Substitutions in a minibinder against an excisionase-family DNA binding domain

The target was an excisionase-family DNA binding domain from Mycobacteriaceae.

Target sequence: MTVTKNPAIEADPDELLGTDVIAAEMGVCTETVRRRIRNNELRAVKLGGEFRVRRRWVNEYIDSSLVVA

Starting binder sequence: HKYDIKVKLYLLKINDPGSPWQNEVFLVKVDGEPMRVPVQVRRKGDIVIVRLGGLFKRYRKNMSKDLAKEIKEAIKKEAEKLFGTKVEIIEQ

Computed backbone of the complex, before any changes:
């Protein structure tokens, strides 16, 4: 099987993202993202008083939040 | 080059309260490699609007124009099948 490179697949899974970036990606407000972090639904670290989330943690959150139609 | 593109829609539990947009995720496999495409979905009259979120826009910059077009067409086709009506794709 020939695997064709997909630029989205090549994204750095360890990239740290701010809540603003995540909110823009998911089409929600920043407070909605913070709420998921505080509820332990979205893994994050706190650096200098700000939440930071690794790309792979966002992917894991999405995967765990899926409901099969 | 001809891509093998498979698309499946999942509901996503994260939403802003009171928003007319519903958050969903298309899992897109391109030649077997998965990509998550968060979208927002809204009915407007007799059509369904699917808004591609900022993640697709971010990664499109490194994607060929042909691949990006094929992914959007595959999403539209699957969404029309699932929602049973005409779908309009928009990008943010």
């Amino acid at each position: 099987m020939t695997v064709t490179k997909n630029p989205a697949i090549e994204a750095d899974p360890d990239e740290l993202l701010g809540t603003d970036v995540i909110a823009a990606e998911m089409g929600v407000c920043t407070e909605t993202v913070r709420r998921r972090i505080r509820n332990n639904e979205l893994r994050a670290v706190k650096l200098g008083g700000e939440f930071r989330v690794r790309r792979r943690w966002v992917n894991e959150y999405i995967d765990s939040s899926l409901v099969v139609a | 080059h001809k891509y093998d593109i498979k698309v499946k829609l999942y509901l996503l539990k994260i939403n802003d309260p009171g928003s007319p947009w519903q958050n969903e995720v298309f899992l897109v496999k391109v030649d077997g490699e998965p990509m998550r495409v968060p979208v927002q979905v809204r009915r407007k009259g007799d059509i369904v609007i699917v808004r591609l979120g900022g993640l697709f826009k971010r990664y499109r910059k490194n994607m060929s124009k042909d691949l990006a077009k094929e992914i959007k067409e595959a999403i539209k086709k699957e969404a029309e099948k699932l929602f049973g009506t005409k779908v309009e794709i928009i990008e943010q």

All structures and binding outcomes here were computed, and none was measured.

The binder was first altered by Leu12Tyr/Met63Leu, and its predicted grip on the target loosened. Both positions lay in binder loops, where Leu12 had rested against target Ser65 and Met63 had only grazed target Asn6 and Pro7. The variant could not be placed reliably on the target, so it gave no new contacts to examine, and neither substitution could be blamed alone. The starting design remained the current lead.

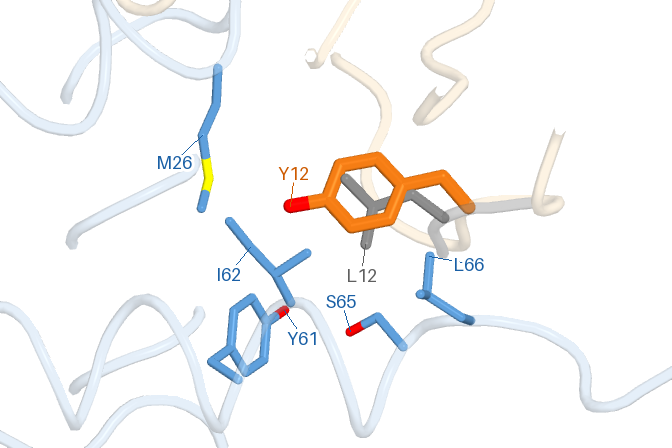
Leu12Tyr near target Met26, Tyr61, Ile62, Ser65 and Leu66, with the old side chain in gray, the new one in orange and target residues in blue. In every panel, a dashed line is a polar contact in that particular model; the discussion ignores those that don't recur across predictions.

Predicted binding with Tyr59Trp held about level. In the binder's first helix, Tyr59 had touched target Ala8, and the larger indole reached target Pro7 and Ala11 as well. Binder Glu33 and Pro34 gained backbone hydrogen bonds to target Asn6, while binder Tyr10 lost contact with target Val68. These gains and losses may have offset each other, and the substitution was not kept.

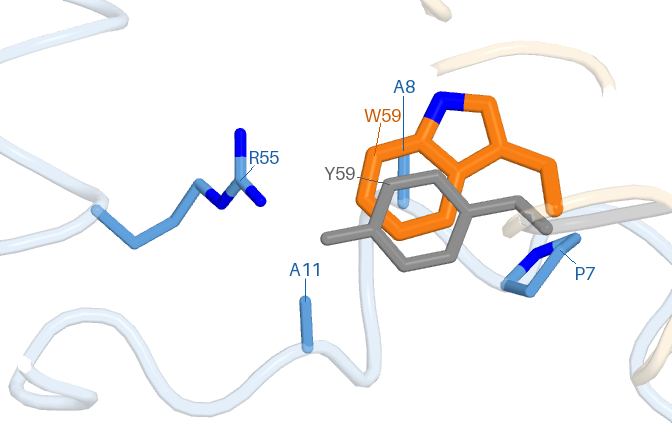
Tyr59Trp beside target Pro7, Ala8, Ala11 and Arg55.

Leu11Pro was predicted to favor complex formation strongly. Leu11, in the binder's first strand, had shared a backbone hydrogen bond with target Val67, whereas proline merely brushed target Ser65. Binder Leu12, Lys13 and Val25 also lost packing against target residues 65 to 67. Elsewhere, binder Glu33 gained a backbone hydrogen bond to target Asn6, and binder Tyr59 reached target Pro7. The contacts alone did not explain so large a gain; proline may have restricted the backbone to a shape that suited the wider interface. This variant became the current lead.

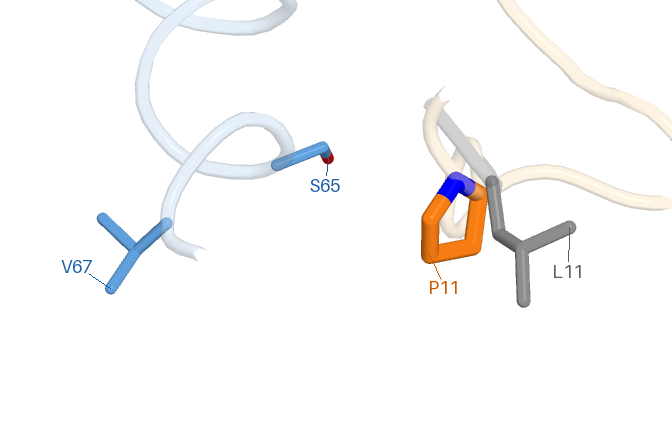
Leu11Pro with target Ser65 and Val67.

The binder was next altered by Ile14Pro, which greatly loosened its modelled grip. From a binder loop, Ile14 had nestled among target Met26, Val28, Thr32, Arg36 and Tyr61. With proline, no dependable bound arrangement emerged. The small ring probably could not cover this largely nonpolar patch as the branched isoleucine had, and it may also have bent the loop. Ile14 was retained.

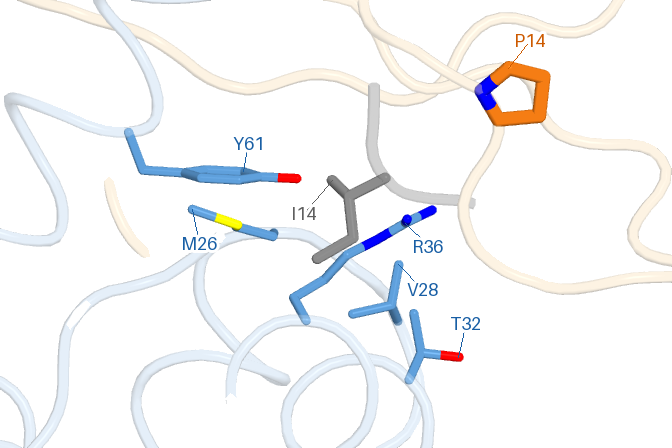
Ile14Pro laid onto the current lead's pose, among target Met26, Val28, Thr32, Arg36 and Tyr61.

Computed binding with Leu55Arg worsened sharply. Leu55, in the binder's first helix, had lain against target Glu25, and the variant's position on the target was uncertain. Although arginine can pair with glutamate, the surroundings also included target Met26, Val58, Ile62 and Arg55. A long cation plausibly fitted poorly among those nonpolar groups and a like charge. The binder kept its leucine.

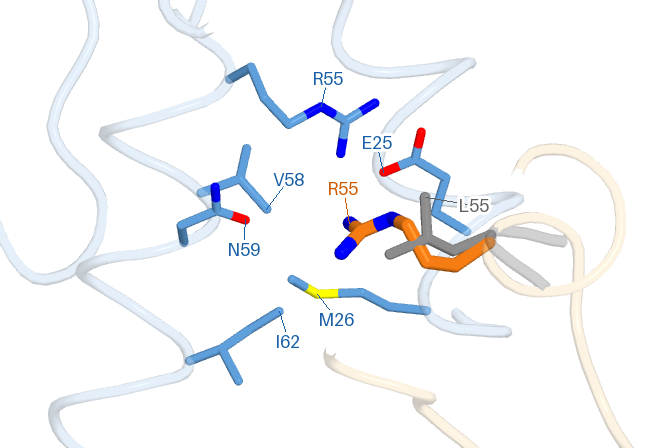
Leu55Arg superimposed on the current lead's pose, near target Glu25, Met26, Arg55, Val58 and Ile62.

Tyr59Trp, now made alongside Pro11, was predicted to favor complex formation. Binder Tyr59 had contacted target Pro7 and Ala8, and tryptophan kept both while adding target Ala11. A broad aromatic ring is well suited to covering such small nonpolar side chains. This time no contact was lost elsewhere, which may explain why a substitution that had been neutral in the starting design helped here. Trp59 joined Pro11 in the current lead.

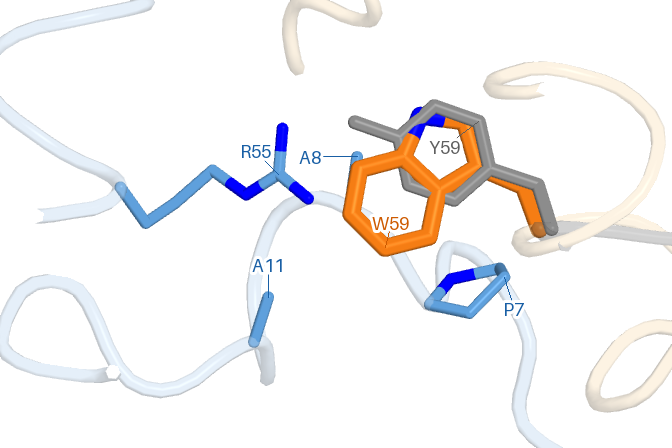
Tyr59Trp shown with target Pro7, Ala8, Ala11 and Arg55.

The binder was then altered by Arg36Gln/Leu82Arg, and its predicted grip tightened. In the binder's third strand, Arg36 had packed against target Asn59 and Ile62 and formed a salt bridge with target Asp63. Glutamine preserved the packing and hydrogen bonded to both Asp63 and the backbone of Asn59. Binder Pro11 gained a backbone hydrogen bond with target Val67, binder Leu12 moved from target Ile62 to Ser65 and Leu66, and binder Ile14 left target Met26. Position 82, in the binder's second helix, had no lasting target contact before or after. Glutamine seemed the likelier contributor, though this variant could not separate the two. Both were carried forward.

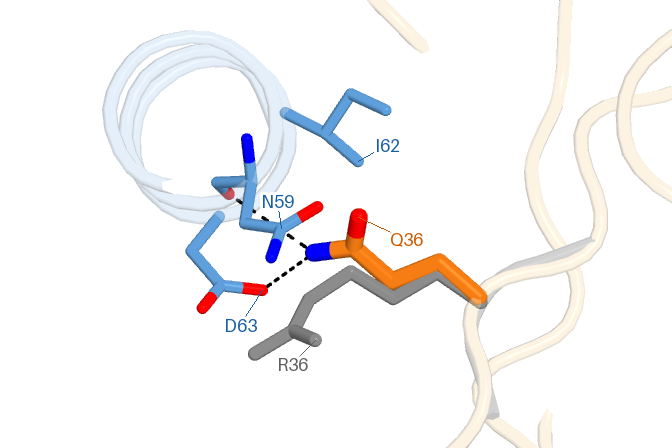
Arg36Gln facing target Asn59, Ile62 and Asp63.

Modelled binding with Pro11Ala worsened greatly. Alanine kept the backbone hydrogen bond with target Val67 but lost proline's packing against it. Some contacts appeared elsewhere, while binder Lys13 stopped packing against target Ser65, binder Met35 left target Ala8, and binder Asn23 lost its hydrogen bond to the backbone of target Met26. Such scattered changes fitted the idea that proline's rigidity helped position the interface. Pro11 stayed.

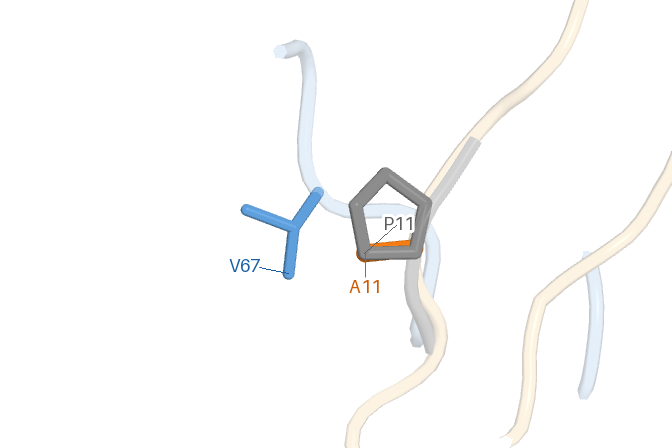
Pro11Ala next to target Val67.

Gln36Arg was predicted to disfavor complex formation strongly. The reversion restored the salt bridge with target Asp63 and kept the packing against target Asn59 and Ile62, but gave up the hydrogen bond to the Asn59 backbone. Because binder Arg82 was still present, this variant isolated the value of glutamine. A neutral amide able to engage both backbone and side chain apparently suited the site better than a charge pair. The current lead kept Gln36.

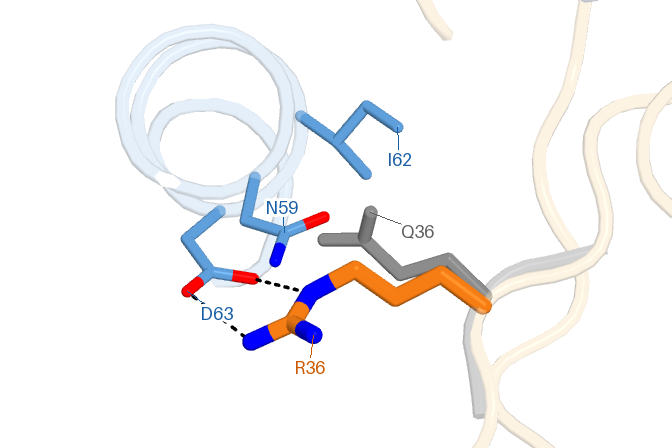
Gln36Arg with target Asn59, Ile62 and Asp63.

The binder was altered by Ser64Thr, leaving its computed grip much as it was. This loop serine had made only glancing contact with target Val3 and Thr4, and threonine just skimmed Val3. At the rim of the interface, the added methyl group seemed to have little to gain or disturb. It was not adopted.

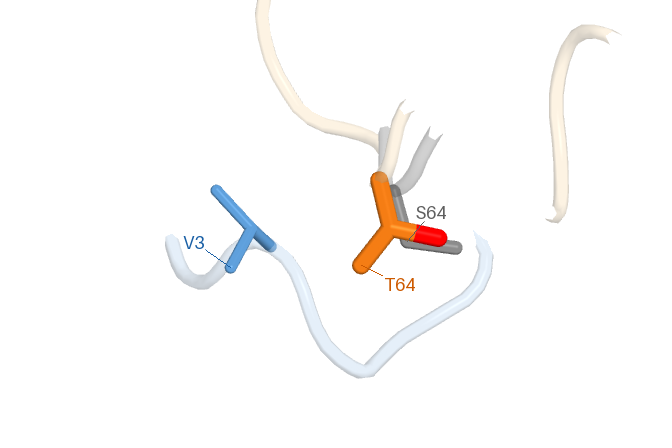
Ser64Thr near target Val3.

Predicted binding with Asp31Glu/Glu33Gln became far worse. Binder Asp31, in a loop, had formed a salt bridge with target Lys5. Binder Glu33, in the third strand, had made a backbone hydrogen bond to target Asn6 and leaned on target Ile9. The variant yielded no trustworthy model of the complex. Lengthening one acid or neutralizing the other may have unsettled the hold on the target's N-terminal segment, but their effects could not be told apart. Neither was kept.

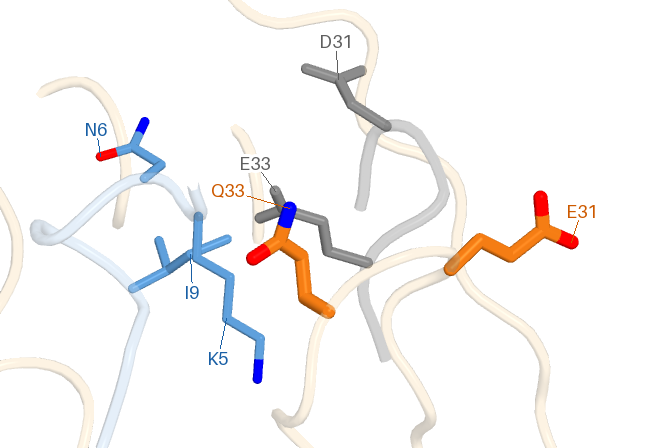
Asp31Glu/Glu33Gln alongside target Lys5, Asn6 and Ile9.

Pro11Leu/Trp59Tyr was computed to disfavor complex formation heavily. Binder Leu11 kept the backbone hydrogen bond and packing with target Val67 and even reached target Ala69, while binder Tyr59 lost target Ala11. Among other shifts, binder Leu12 came away from target Leu66. The loss could not be divided between the two reversions, although it agreed with the earlier gains from proline and tryptophan. The current lead was unchanged.

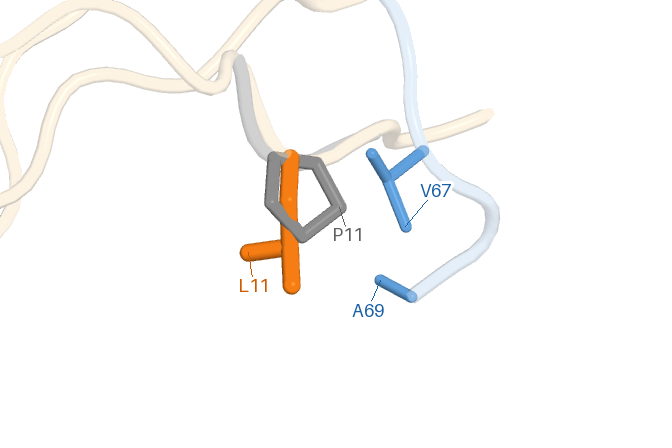
Pro11Leu beside target Val67 and Ala69.

The binder was altered by Pro34Ala/Met35Gln, and its expected grip became much looser. In the binder's third strand, Pro34 had sat against target Ile9 and Met35 against target Ala8. Alanine made no persistent contact, and glutamine shifted to Ile9. Backbone hydrogen bonds from binder Glu33 to target Asn6 and from binder Gly54 to target Ala24 disappeared, as did the contact of binder Trp59 with target Ala11. Greater flexibility, greater polarity or both may have been responsible. The pair was dropped.

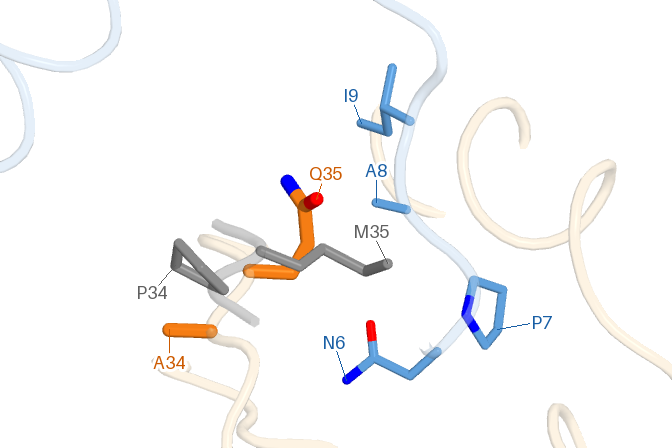
Pro34Ala/Met35Gln along target Asn6, Pro7, Ala8 and Ile9.

Modelled binding with Arg58Phe worsened. From the binder's first helix, Arg58 had formed salt bridges with target Glu15 and Glu25, despite lying close to the like charge of target Arg55. Phenylalanine found no stable partner, and binder Pro34 lost its packing against target Ile9. Attraction to the acids seemed to have outweighed any repulsion from the neighboring arginine. Arg58 was retained.

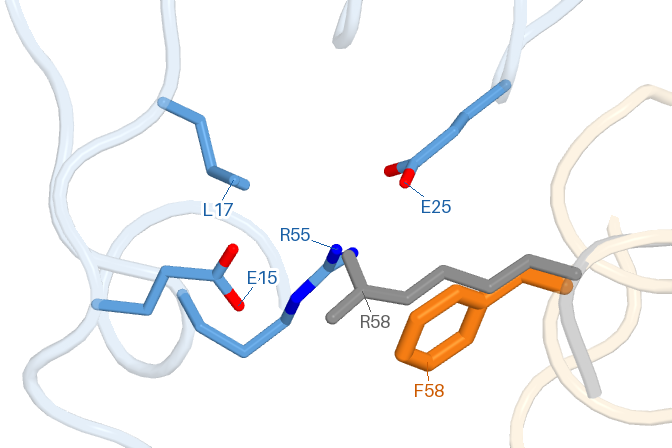
Arg58Phe among target Glu15, Leu17, Glu25 and Arg55.

Gln36Phe was predicted to disfavor complex formation by a wide margin. The ring lay against target Ile62, Asp63 and Leu66 but could not replace glutamine's hydrogen bonds to target Asn59 and Asp63. Binder Pro11 also lost its hold on target Val67, although binder Lys13 gained a backbone hydrogen bond to target Tyr61. Together with the arginine result, this suggested that position 36 depended on well-placed hydrogen bonds more than on bulk. Gln36 stayed.

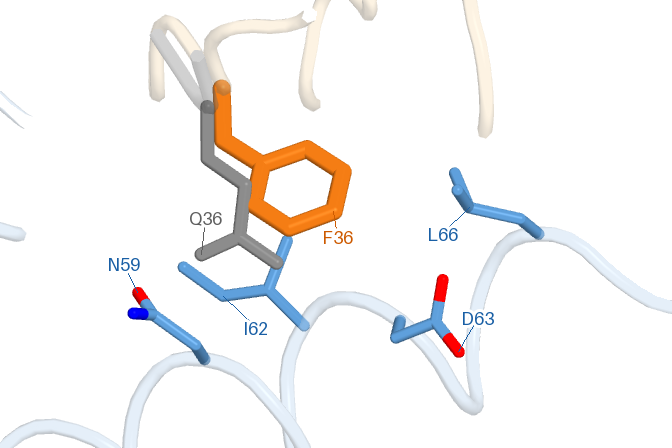
Gln36Phe with target Asn59, Ile62, Asp63 and Leu66.

The binder was altered by Gln40Asn, which tightened its predicted grip. Gln40, in the binder's third strand, had hydrogen bonded to the backbone of target Met26 and touched target Gly27. Asparagine kept both interactions and also bonded to the Gly27 backbone. Binder Gly54 gained a backbone hydrogen bond with target Glu25, and binder Lys13 and Leu67 reached target Val67 and Lys5 respectively, though binder Asn23 lost its bond to Met26. The shorter amide may have allowed a closer fit where the target helix turned into a loop. This variant became the current lead.

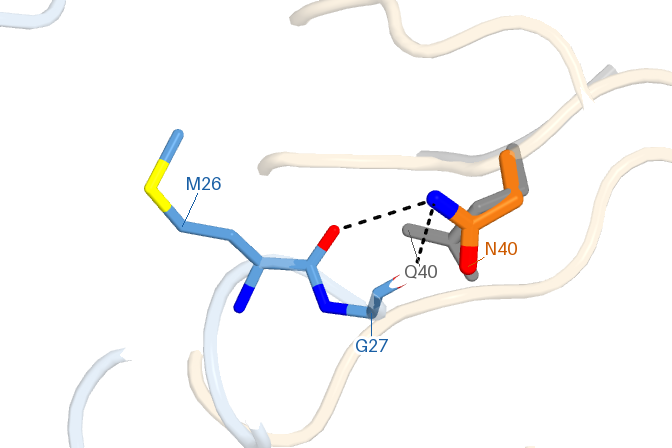
Gln40Asn next to target Met26 and Gly27.

Computed binding with Pro34Met worsened. Binder Pro34 had made a backbone hydrogen bond to target Asn6 and packed against target Ile9, whereas methionine only skirted target Asn6, Ala8 and Ile9. The newly gained bonds from binder Asn40 to target Gly27 and from binder Gly54 to target Glu25 were lost too. As with the variant carrying Ala34, removing the ring may have relaxed a useful strand shape. Pro34 was kept.

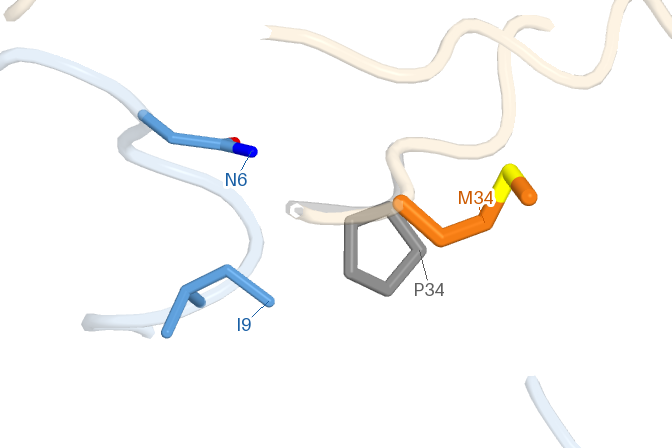
Pro34Met near target Asn6 and Ile9.

Ile14Met was predicted to disfavor complex formation strongly. In the current lead, binder Ile14 had contacted target Thr32, Arg36 and Tyr61. Methionine lost Thr32 but kept the others and added target Met26 and Val28. The neighboring contacts rearranged, with binder Pro11 losing target Val67 and binder Leu12 moving from target Ser65 to Ile62. Since proline had also fared badly here, the site seemed to need isoleucine's branched shape as well as its nonpolar character. Ile14 remained.

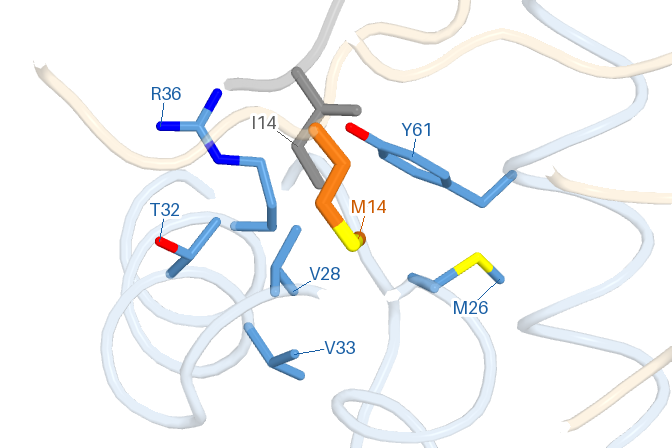
Ile14Met among target Met26, Val28, Thr32, Val33, Arg36 and Tyr61.

The binder was altered by Met63Tyr, and its modelled grip loosened. From its loop, binder Met63 had rested on target Pro7. Tyrosine added contacts with target Ala8 and Ile9 and a hydrogen bond to the backbone of target Glu10. However, binder Asp31 lost its salt bridge with target Lys5, and binder Glu33 and Pro34 lost their backbone hydrogen bonds to target Asn6. The ring may have won its contacts by displacing the target's N-terminal segment. It was not carried forward.

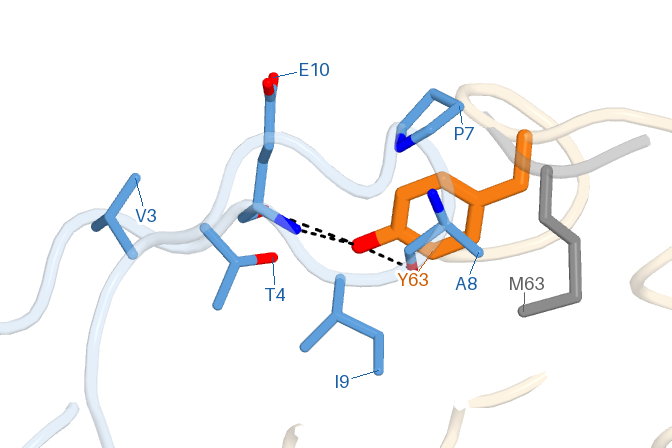
Met63Tyr with target Val3, Thr4, Pro7, Ala8, Ile9 and Glu10.

The best design overall carried Leu11Pro/Arg36Gln/Gln40Asn/Tyr59Trp/Leu82Arg. Its predicted binding was far better than that of the starting design, and its interface was modelled with confidence.

Final binder sequence: HKYDIKVKLYPLKINDPGSPWQNEVFLVKVDGEPMQVPVNVRRKGDIVIVRLGGLFKRWRKNMSKDLAKEIKEAIKKEAEKRFGTKVEIIEQ

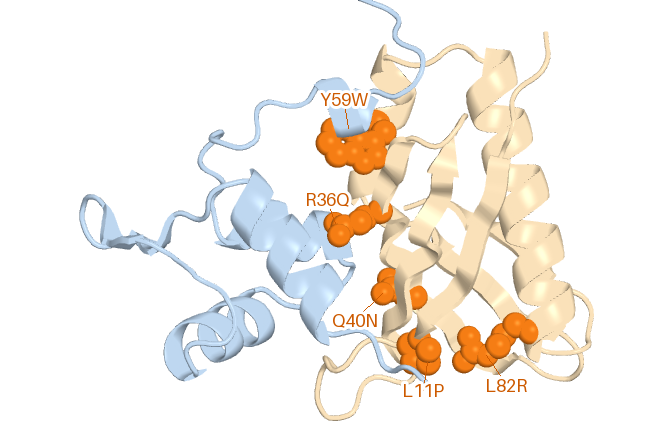
The whole final complex, with the target in pale blue, the binder in pale orange and the side chains that differ from the start as orange spheres.

Overall, the predictions favored a binder that held both ends of the target and the region around target Glu25 to Gly27. Toward the target's C terminus, they favored a rigid proline at binder position 11, a branched isoleucine at 14 and a hydrogen-bonding glutamine at 36. In the middle, they favored the short amide of binder Asn40 against the target backbone, a nonpolar leucine at binder position 55, and binder Arg58 between target Glu15 and Glu25. At the target's N terminus, they favored binder Trp59 over target Pro7, Ala8 and Ala11 once binder Pro11 was present, along with binder Pro34 and Met63. Binder Asp31, Glu33 and Met35 also contacted this end, but were changed only in paired substitutions. Binder Arg82 was carried along without evidence of a benefit of its own.

The predictions disfavored replacing the binder's prolines at 11 and 34, reshaping its side chain at 14, putting arginine at 36 or 55, and introducing the aromatic rings tried at 36, 58 and 63. A larger side chain with new contacts of its own tended to fare worse when backbone hydrogen bonds elsewhere in the interface were lost.